# Side-chain replacements in an antibody Fv modelled against a phasin

The target was a phasin protein from Altererythrobacter: MERQTTPGQRTAVTSAGFAERWREVHRAGQEIAAMAALSKESLSGELERFPEEIEAIGGARWTLAQETLSDIDAMLRPGLSALRAIAARGQDTTAPALALWREFHASRSALMALTVSQPLAEAPVTAERITA

The starting Fv, numbered sequentially along each chain: VH: EVQLVESGGGLMRPGGSLKLSCAASGFYLLFSGMSWVRQTPEKRLEWVAYISSDGSEIYYADTEKGRFTISRDNAKNTLYLQLSSLKIEDTAMYYCVRTPLYSPRSQYWGQGTSVTVSS VL: DIKMTQSPSSMYASLGERVTFTCKASQDIGFKVSWFQQRPGKSPKTLIYRAIHLIDGVPSRFSGSGSGQDYSLTISSLEYEDMGVYFCLQSYSYPRTFGGGTKLELK

In silico complex, binder last:
Amino acid sequence: MERQTTPGQRTAVTSAGFAERWREVHRAGQEIAAMAALSKESLSGELERFPEEIEAIGGARWTLAQETLSDIDAMLRPGLSALRAIAARGQDTTAPALALWREFHASRSALMALTVSQPLAEAPVTAERITA
Amino acid sequence: EVQLVESGGGLMRPGGSLKLSCAASGFYLLFSGMSWVRQTPEKRLEWVAYISSDGSEIYYADTEKGRFTISRDNAKNTLYLQLSSLKIEDTAMYYCVRTPLYSPRSQYWGQGTSVTVSS
Amino acid sequence: DIKMTQSPSSMYASLGERVTFTCKASQDIGFKVSWFQQRPGKSPKTLIYRAIHLIDGVPSRFSGSGSGQDYSLTISSLEYEDMGVYFCLQSYSYPRTFGGGTKLELK
């Protein structure tokens, strides 16, 4: 029975663990893209630098990035497993794979936006907002 | 374009049973956890049940445990909620909701189907 | 169960005004908060997930913030179409629980 969760238990990772998980979700993304008949996307440039950049920002954004990456992983793992089952039955994976890849792409874009120099709304200084 | 369309609501007597359906289009249920949420006549929102994308994890609110059954048919892109042993307190608008709330894409709520339980 | 407390229960605001909704959890919920808008006569619509991420198509005047137990939703410049009730939901643990809502009315 999974009716209880410990705070942060499923999503907390170290900086080295974050970069490794980042690479893992991209390996899954590449397989999904292939099943969707999309061009390969290399893990280079901006994508490759993201783990170092978000960790360097630190604070609440770093914490949120760790949680969001965990959410992406939790979406991709069962999704890829389902696609492999469709493929194993000899069925066409193109449409469902494209749908899953689009979800991955959108979620990754939201995660990477955490490194934007202009913060969303404000830096998360909640005490000031709550008391005002 | 994501759409969720609930159906199967109606007027029931206490102790009755009813099966709600939610037809999904514009996305694959195969990739999403799904929930049922209800809105009481007092306009409070109450989470009712959750089922994971592959059906391996299912959770119910404590007050509905043992009376309601959530299920899914991924091939038909349809979610279900079987309501049994209905009580007056189960009167609400029932919504199906795409869960988890981890993606920036699309609307995640249906239009709702009304369940009224009265003597 | 995690209790979600929304305050105020009602507010009045003028067009163009900055409006902030508050939601407090009874424990740390690790950004696992979503915000919903329910316009009169309509079903709820998700605005924000994971405390700060806007759902596609939600106007940029909406933003989310907070951490730990304290979360906020802000409308930078109120528009007529923003009238309705705003709910928060924690997705940290089961059972998932909603706040009681804050009704936004035109002054």
């Amino acid at each position: 029975m999974e009716r209880q969760t410990t705070p942060g238990q499923r999503t907390a990772v170290t900086s080295a663990g974050f970069a490794e998980r980042w690479r893992e979700v991209h390996r899954a993304g590449q397989e999904i893209a292939a099943m969707a008949a999309l061009s390969k996307e290399s893990l280079s440039g901006e994508l490759e630098r993201f783990p170092e950049e978000i960790e360097a920002i630190g604070g609440a954004r770093w914490t949120l990035a760790q949680e969001t990456l965990s959410d992406i992983d939790a979406m991709l793992r069962p999704g890829l497993s389902a696609l492999r089952a469709i493929a194993a039955r000899g069925q066409d994976t193109t449409a469902p794979a494209l749908a899953l890849w689009r979800e991955f792409h959108a979620s990754r874009s939201a995660l990477m936006a955490l490194t934007v120099s202009q913060p969303l709304a404000e830096a998360p200084v909640t005490a000031e907002r709550i008391t005002a | 374009e994501v759409q969720l369309v609930e159906s199967g609501g109606g007027l029931m007597r206490p102790g009755g049973s009813l099966k709600l359906s939610c037809a999904a289009s514009g996305f694959y249920l195969l990739f999403s956890g799904m929930s049922w949420v209800r809105q009481t006549p007092e306009k409070r929102l109450e989470w009712v049940a959750y089922i994971s994308s592959d059906g391996s994890e299912i959770y119910y609110a404590d007050t509905e445990k043992g009376r309601f059954t959530i299920s899914r048919d991924n091939a038909k892109n349809t979610l279900y909620l079987q309501l049994s042993s209905l009580k007056i307190e189960d009167t609400a608008m029932y919504y199906c909701v795409r869960t988890p709330l981890y993606s920036p894409r699309s609307q995640y709520w249906g239009q709702g189907t009304s369940v009224t339980v009265s003597s | 169960d995690i209790k979600m407390t929304q305050s105020p229960s009602s507010m009045y605001a003028s067009l163009g005004e900055r409006v902030t909704f508050t939601c407090k959890a009874s424990q740390d919920i690790g950004f696992k908060v979503s915000w919903f808008q329910q316009r009169p006569g309509k079903s709820p619509k998700t605005l924000i997930y994971r405390a700060i991420h806007l759902i596609d198509g939600v106007p940029s005047r909406f933003s989310g913030s907070g951490s730990g137990q304290d979360y906020s939703l802000t409308i930078s410049s109120l528009e007529y179409e923003d009238m309705g009730v705003y709910f928060c939901l924690q997705s940290y643990s089961y059972p998932r629980t909603f706040g009681g809502g804050t009704k936004l009315e035109l002054k």

All structures and outcomes here came from computer predictions of the interface, and none was measured in a laboratory.

## Round 1: VH Y28N

With VH Y28N, the design ranked far worse than the start. VH Tyr28, in CDR-H1, had rested against Ala95, Pro96 and Ala99 of a target helix. With asparagine there, the complex could not be modelled reliably. These small nonpolar residues probably favored a broad ring over a short, polar amide. The tyrosine stayed.

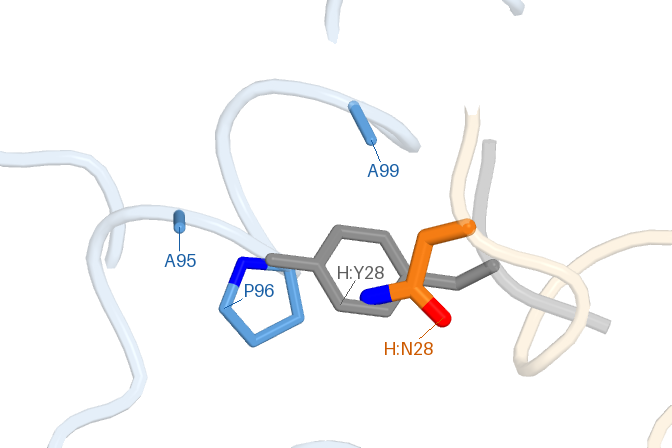
VH Y28N beside target Ala95, Pro96 and Ala99, with the old side chain gray, the new one orange and target residues blue. Each close-up shows one of several predicted models, with close polar atoms joined by dashes; the discussion ignores those that don't recur across predictions.

## Round 2: VH S32F

VH S32F was predicted to improve binding and became the best design so far. The CDR-H1 serine had made no consistent contact, whereas phenylalanine reached target Glu103. Although glutamate is charged, its methylene groups offer a ring some surface to lean on, which may explain the gain. VH Pro104 also picked up target Ala110, while VL His53 lost that residue and VH Leu30 lost its packing on target Ala82.

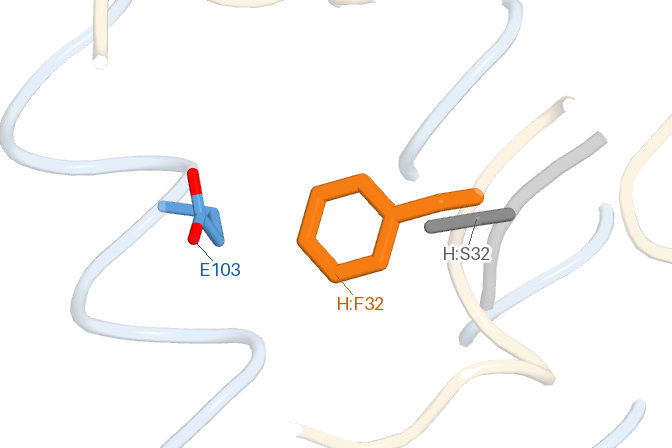
VH S32F with target Glu103.

## Round 3: VH Y28I, VH S103Q, VL K32H

Combining VH Y28I, VH S103Q and VL K32H ranked far worse, and all three were dropped. VH Tyr28 had covered target Ala95, Pro96 and Ala99, VH Ser103 had hydrogen-bonded to target Ser107, and VL Lys32 had formed a salt bridge with target Glu67. No trustworthy binding geometry emerged afterward. Losing the tyrosine was a plausible cause, given round 1, but the other replacements could have contributed.

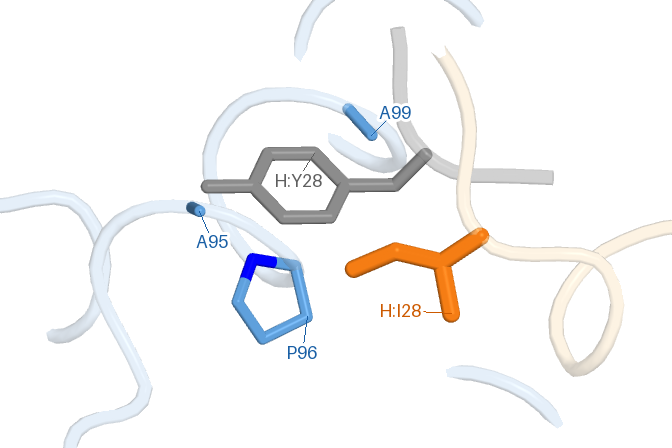
VH Y28I with target Ala95, Pro96 and Ala99.

## Round 4: VH F31Y

VH F31Y was predicted to impair binding severely, so phenylalanine was retained. Its ring, in CDR-H1, had nestled among target Gly79, Leu83, Pro96 and Leu100. Tyrosine added a hydrogen bond to the target's Pro96 backbone but lost Leu83. The binder also shifted, and VH Pro104 left target Ser107. The hydroxyl probably fitted this nonpolar site poorly, even with a bonding partner available.

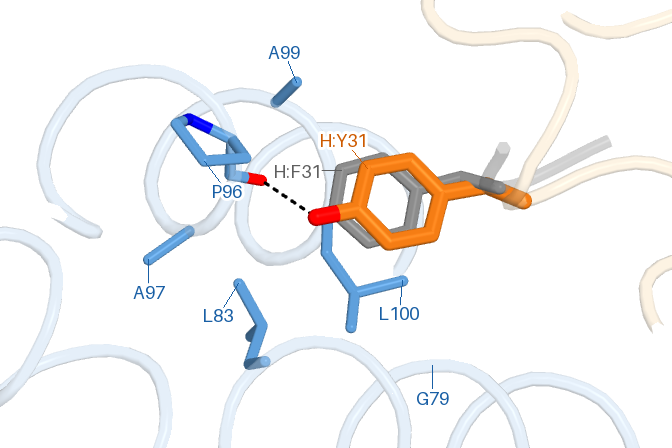
VH F31Y among target Gly79, Leu83, Pro96, Ala97, Ala99 and Leu100.

## Round 5: VH F32K

The design carrying VH F32K ranked worse and was set aside. Lysine traded the ring's packing on target Glu103 for a salt bridge, but VH Arg98 lost its own bridge to that glutamate. As the binder moved, VH Pro104 lost target Ser107 and Ala110, though VH Leu30 regained target Ala82. The new charge apparently displaced an existing ion pair instead of adding one.

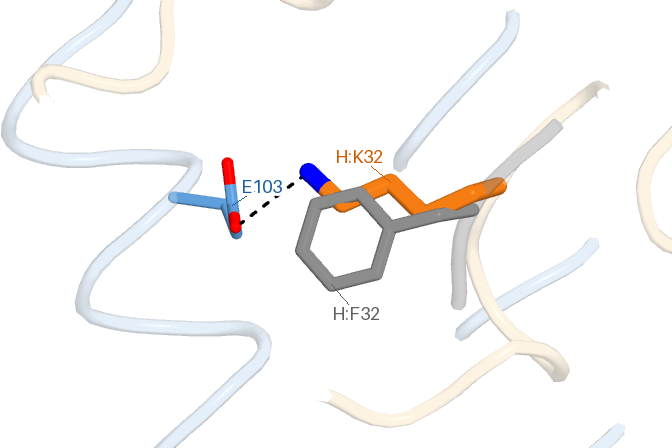
VH F32K with target Glu103.

## Round 6: VH L101K

VH L101K also ranked worse than the best design so far, and leucine remained. Both side chains at this CDR-H3 position only grazed target Asp71, so the positive charge earned no salt bridge. The binder shifted and VL Ile52 lost target Leu120, but these contacts did not clearly explain the decline.

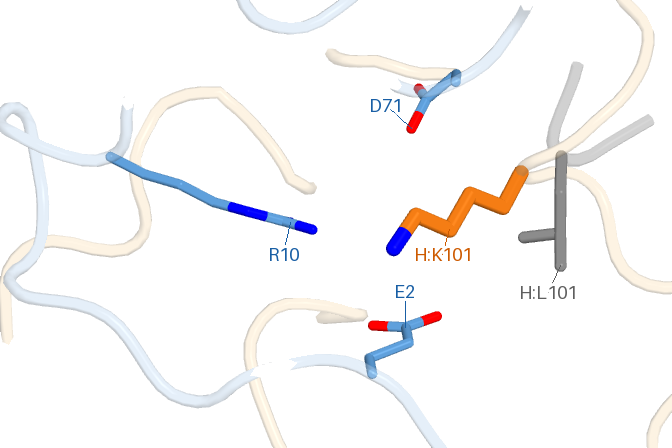
VH L101K with target Glu2, Arg10 and Asp71.

## Round 7: VH L30M

Predicted binding improved with VH L30M, which was carried forward. The CDR-H1 leucine had only brushed target Ala82, while methionine settled against target Ile86 and Pro96. Its longer, unbranched and flexible side chain probably reached nonpolar surface that leucine could not. The gain came despite VH Arg105 losing its packing on target Ala106.

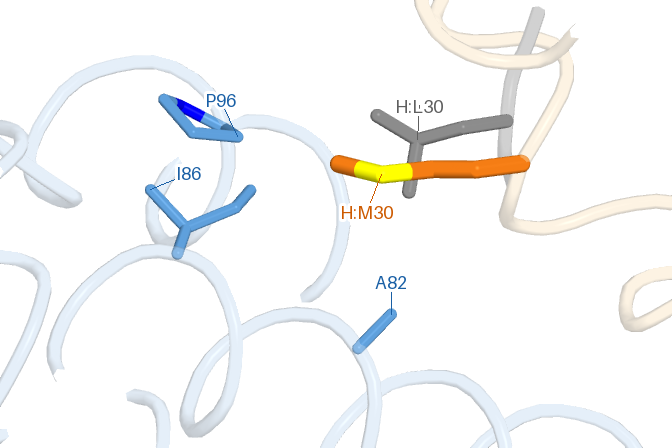
VH L30M with target Ala82, Ile86 and Pro96.

## Round 8: VH S53M, VH R105W, VL I52E

Together, VH S53M, VH R105W and VL I52E ranked far worse, and none was kept. In CDR-H2, methionine turned a glancing contact with target Pro78 into packing on Met75 and Pro78. In CDR-H3, tryptophan removed a positive charge near target Arg102 and lay against target Ser107.

In CDR-L2, however, glutamate hardly reached target Leu64, where isoleucine had packed, and VL His53 took up that contact as the binder moved. A charge beside leucine may have been costly, but no replacement was tested separately.

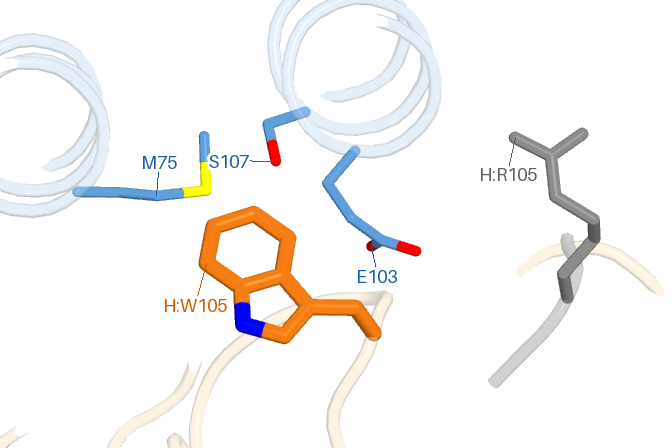
VH R105W with target Met75, Glu103 and Ser107, the old binder superimposed on the new pose.

## Round 9: VH M30F, VL S93N, VL R96V

A large loss in predicted binding followed VH M30F, VL S93N and VL R96V, so the set was rejected. Phenylalanine kept methionine's contact with target Ile86 but exchanged Pro96 for Ala82. In CDR-L3, VL Asn93 met target Arg3 where serine had skimmed Thr6, and neither residue at VL position 96 engaged the target consistently.

The shifted binder gained contacts with target Ala106 and Ala110 but lost the backbone hydrogen bond from VH Tyr102 to target Ser107. The rigid ring may have fitted less well than methionine, though its share of the loss was unknown.

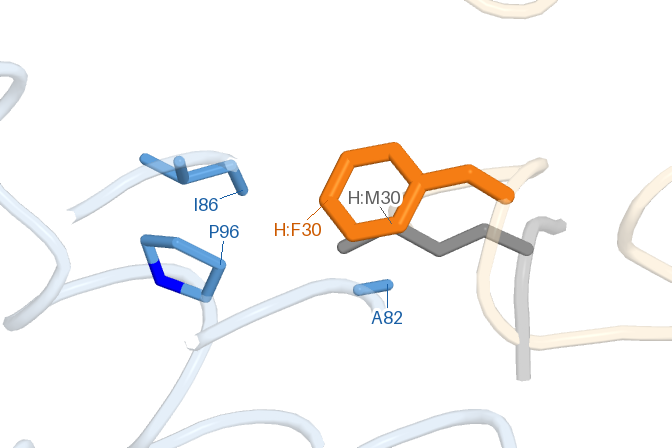
VH M30F with target Ala82, Ile86 and Pro96.

## Round 10: VH L101F, VL R50G, VL S91E

VH L101F, VL R50G and VL S91E left the ranking about unchanged and were not adopted. VL Arg50, in CDR-L2, had packed on target Leu64 and Glu67 and paired with Asp71, whereas glycine only just reached Leu64. VL Lys32 gained a salt bridge to target Asp71, possibly compensating, and VH Arg105 regained target Ala106. The other two positions had no stable target contact before or after.

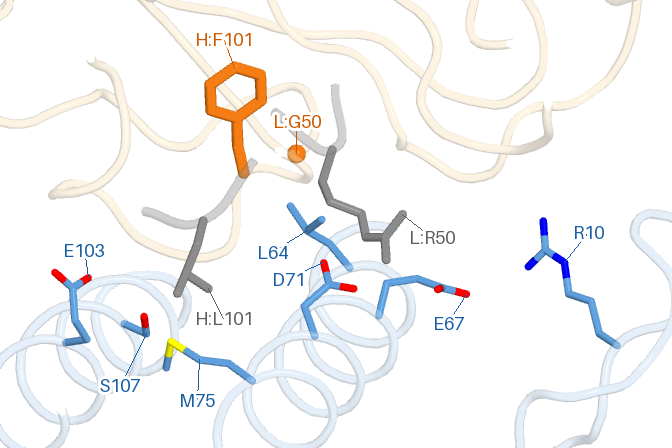
VL R50G and VH L101F with target Arg10, Leu64, Glu67, Asp71, Met75, Glu103 and Ser107.

## Round 11: VH Y102G

VH Y102G ranked level with the best design so far, which kept its tyrosine. This CDR-H3 residue hydrogen-bonded to target Ser107 through its backbone, and glycine did the same. That probably explained why removing a whole ring mattered so little at this stage. The binder shifted, and VH Arg105 picked up target Ala106.

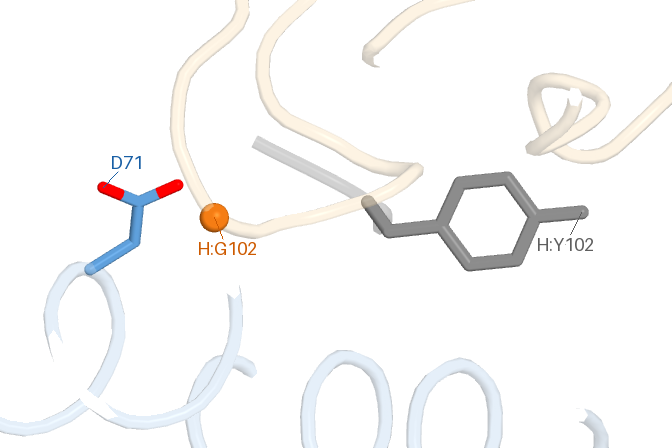
VH Y102G with target Asp71, the old binder superimposed on the new pose.

## Round 12: VL G30R, VL R50P, VL Y94F

The combination of VL G30R, VL R50P and VL Y94F ranked better and became the best design so far. In CDR-L1, where glycine had made no lasting contact, arginine lay along target Thr63 and Glu67 and formed a salt bridge with the latter. Proline retained VL Arg50's packing on target Leu64 but gave up Glu67 and Asp71. VL position 94 stayed peripheral, grazing target Thr6 instead of Pro7.

In the adjusted pose, VH Leu101 packed on target Asp71 and Ser107, and VH Tyr102 on Thr68, while VL His53 lost target Leu114. The relocated positive charge and closer CDR-H3 fit may both have helped, but no single replacement could be credited.

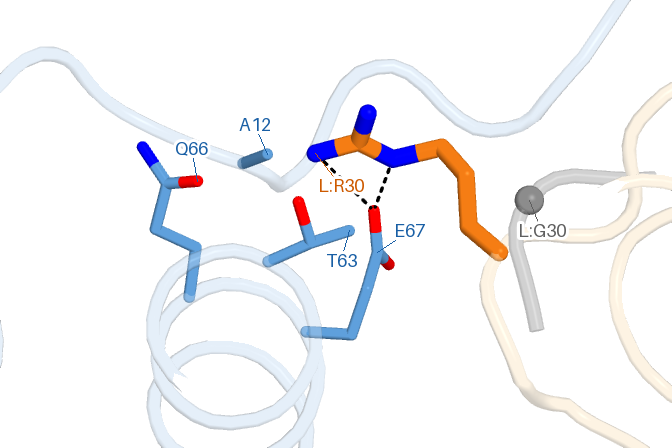
VL G30R with target Ala12, Thr63, Gln66 and Glu67.

## Round 13: VH L101S

VH L101S made little difference to predicted binding and was not kept. Leucine had by now been lying against target Asp71, Met75 and Ser107, while serine hydrogen-bonded to target Glu103 instead. As the binder moved, VH Tyr102 exchanged its backbone bond to target Ser107 for packing, and VH Pro104 lost target Ala106. The gains and losses seemed to cancel.

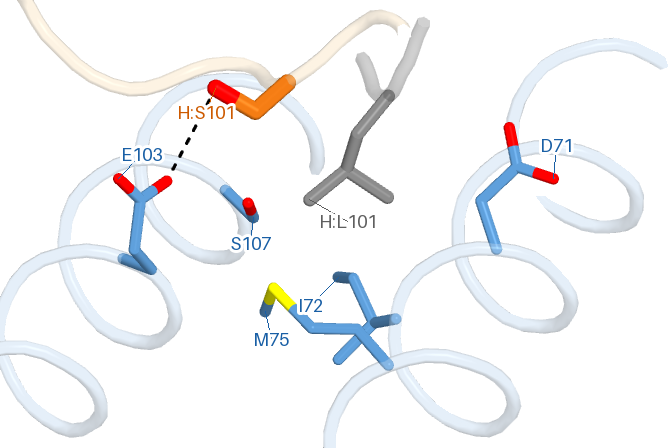
VH L101S with target Asp71, Ile72, Met75, Glu103 and Ser107.

## Round 14: VH I58F

With VH I58F the design ranked about the same, so isoleucine stayed. The pose changed, but neither side chain at this CDR-H2 position held a contact with the target. Extra hydrophobic bulk presumably had nothing to cover.

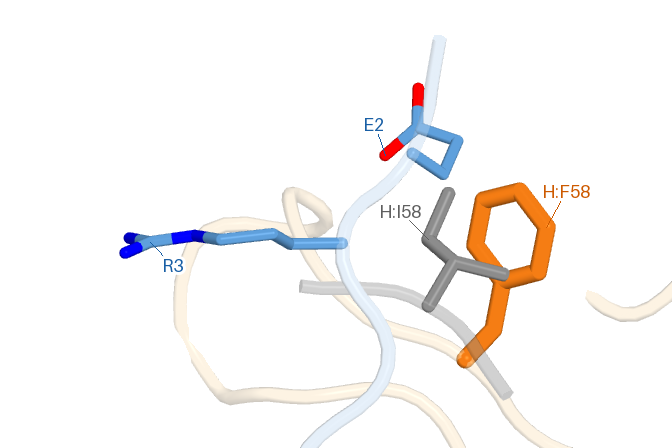
VH I58F with target Glu2 and Arg3.

## Round 15: VL K32I

Predicted binding held steady with VL K32I, and the replacement was not taken forward. Isoleucine kept the CDR-L1 lysine's packing on target Glu67, lost its salt bridge to Asp71 and reached target Arg10. After a shift, VL Tyr92 packed on Arg10 and made a backbone-to-backbone hydrogen bond with it, and VH Tyr59 met target Gly8. These contacts near the target's N-terminus may have offset the lost ion pair.

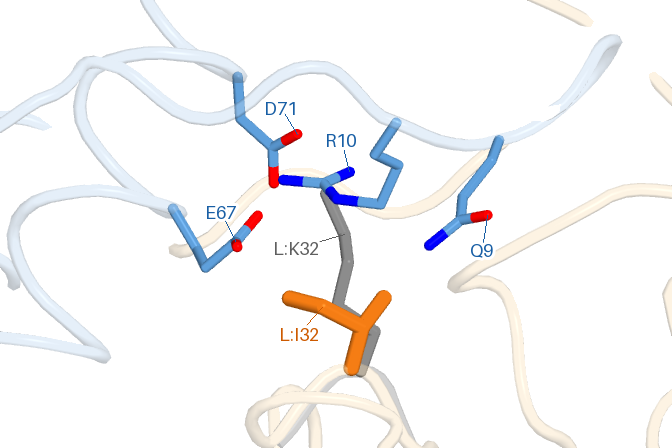
VL K32I with target Gln9, Arg10, Glu67 and Asp71.

## Round 16: VL I52V

VL I52V ranked neither clearly better nor worse, and isoleucine was retained. Valine, one carbon smaller, still packed on Leu120 in a target loop, suggesting that either branched side chain sufficed. The accompanying shift separated VH Leu101 from target Ser107 without an evident penalty.

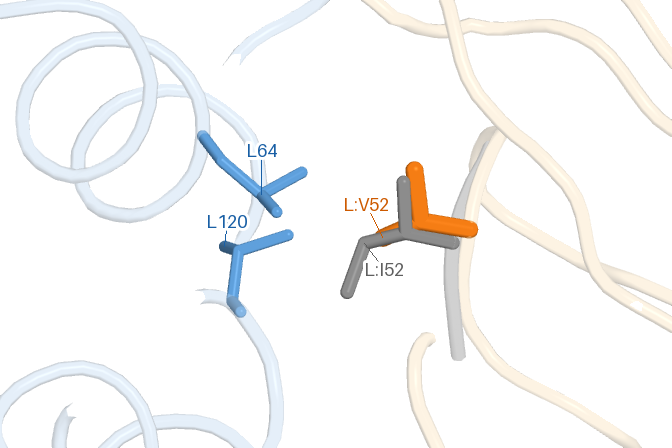
VL I52V with target Leu64 and Leu120.

## Round 17: VL F31I, VL S93L, VL F94L

VL F31I, VL S93L and VL F94L together ranked about the same and were not adopted. In CDR-L1, isoleucine kept the ring's contacts with target Thr63 and Leu64 but lost Ala60. VL Leu93 packed on target Gln9, which serine had only skimmed, and VL Leu94 lost the faint contact with target Thr6.

With the binder repositioned, VH Phe32 gained target Met75 and VH Tyr102 gained target Leu111. Meanwhile, VH Pro104 left target Ala106, and the framework residue VL Tyr49 lost its hydrogen bond to target Asp71. The exchanges appeared to balance.

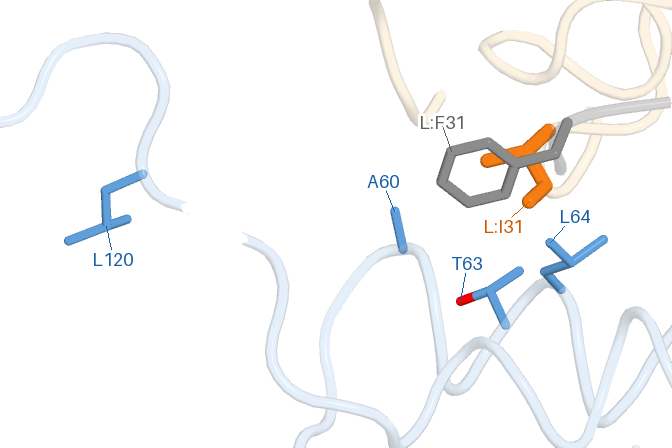
VL F31I with target Ala60, Thr63, Leu64 and Leu120.

## The resulting design

The best design overall came from round 12 and carried VH L30M, VH S32F, VL G30R, VL R50P and VL Y94F. It ranked far better than the start, and its interface was predicted with confidence.

Its sequence was: VH: EVQLVESGGGLMRPGGSLKLSCAASGFYLMFFGMSWVRQTPEKRLEWVAYISSDGSEIYYADTEKGRFTISRDNAKNTLYLQLSSLKIEDTAMYYCVRTPLYSPRSQYWGQGTSVTVSS VL: DIKMTQSPSSMYASLGERVTFTCKASQDIRFKVSWFQQRPGKSPKTLIYPAIHLIDGVPSRFSGSGSGQDYSLTISSLEYEDMGVYFCLQSYSFPRTFGGGTKLELK

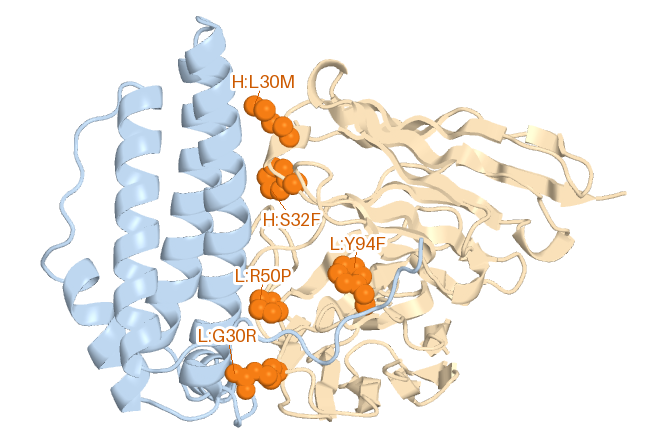
The whole final complex, with the target pale blue, the binder pale orange and side chains differing from the start as orange spheres.

## What the predictions favored for this target

The clearest preference was for nonpolar packing by CDR-H1 on the target's helices. The predictions favored VH Tyr28 over target Ala95, Pro96 and Ala99, flexible VH Met30 against Ile86 and Pro96, and VH Phe31 among Gly79, Leu83, Pro96 and Leu100. VH Phe32 lay on target Glu103, which paired with VH Arg98 and Arg105.

In CDR-H3, VH Tyr102 bonded to target Ser107 through its backbone. It finally also packed on target Leu64, Thr68, Ala110 and Leu114, so its earlier tolerance of glycine may no longer have applied.

The light chain supplied positive charges, VL Arg30 and Lys32, for target Glu67 and Asp71, and nonpolar side chains at positions 31, 50 and 52 for target Leu64 and Leu120. This side was more forgiving, accepting isoleucine at VL 32 and valine at VL 52.

The predictions argued against asparagine at VH 28, an added hydroxyl at VH 31, and lysine at VH 32 or VH 101. A new hydrogen bond or salt bridge was no guarantee of better predicted binding, especially when it came at the expense of existing packing.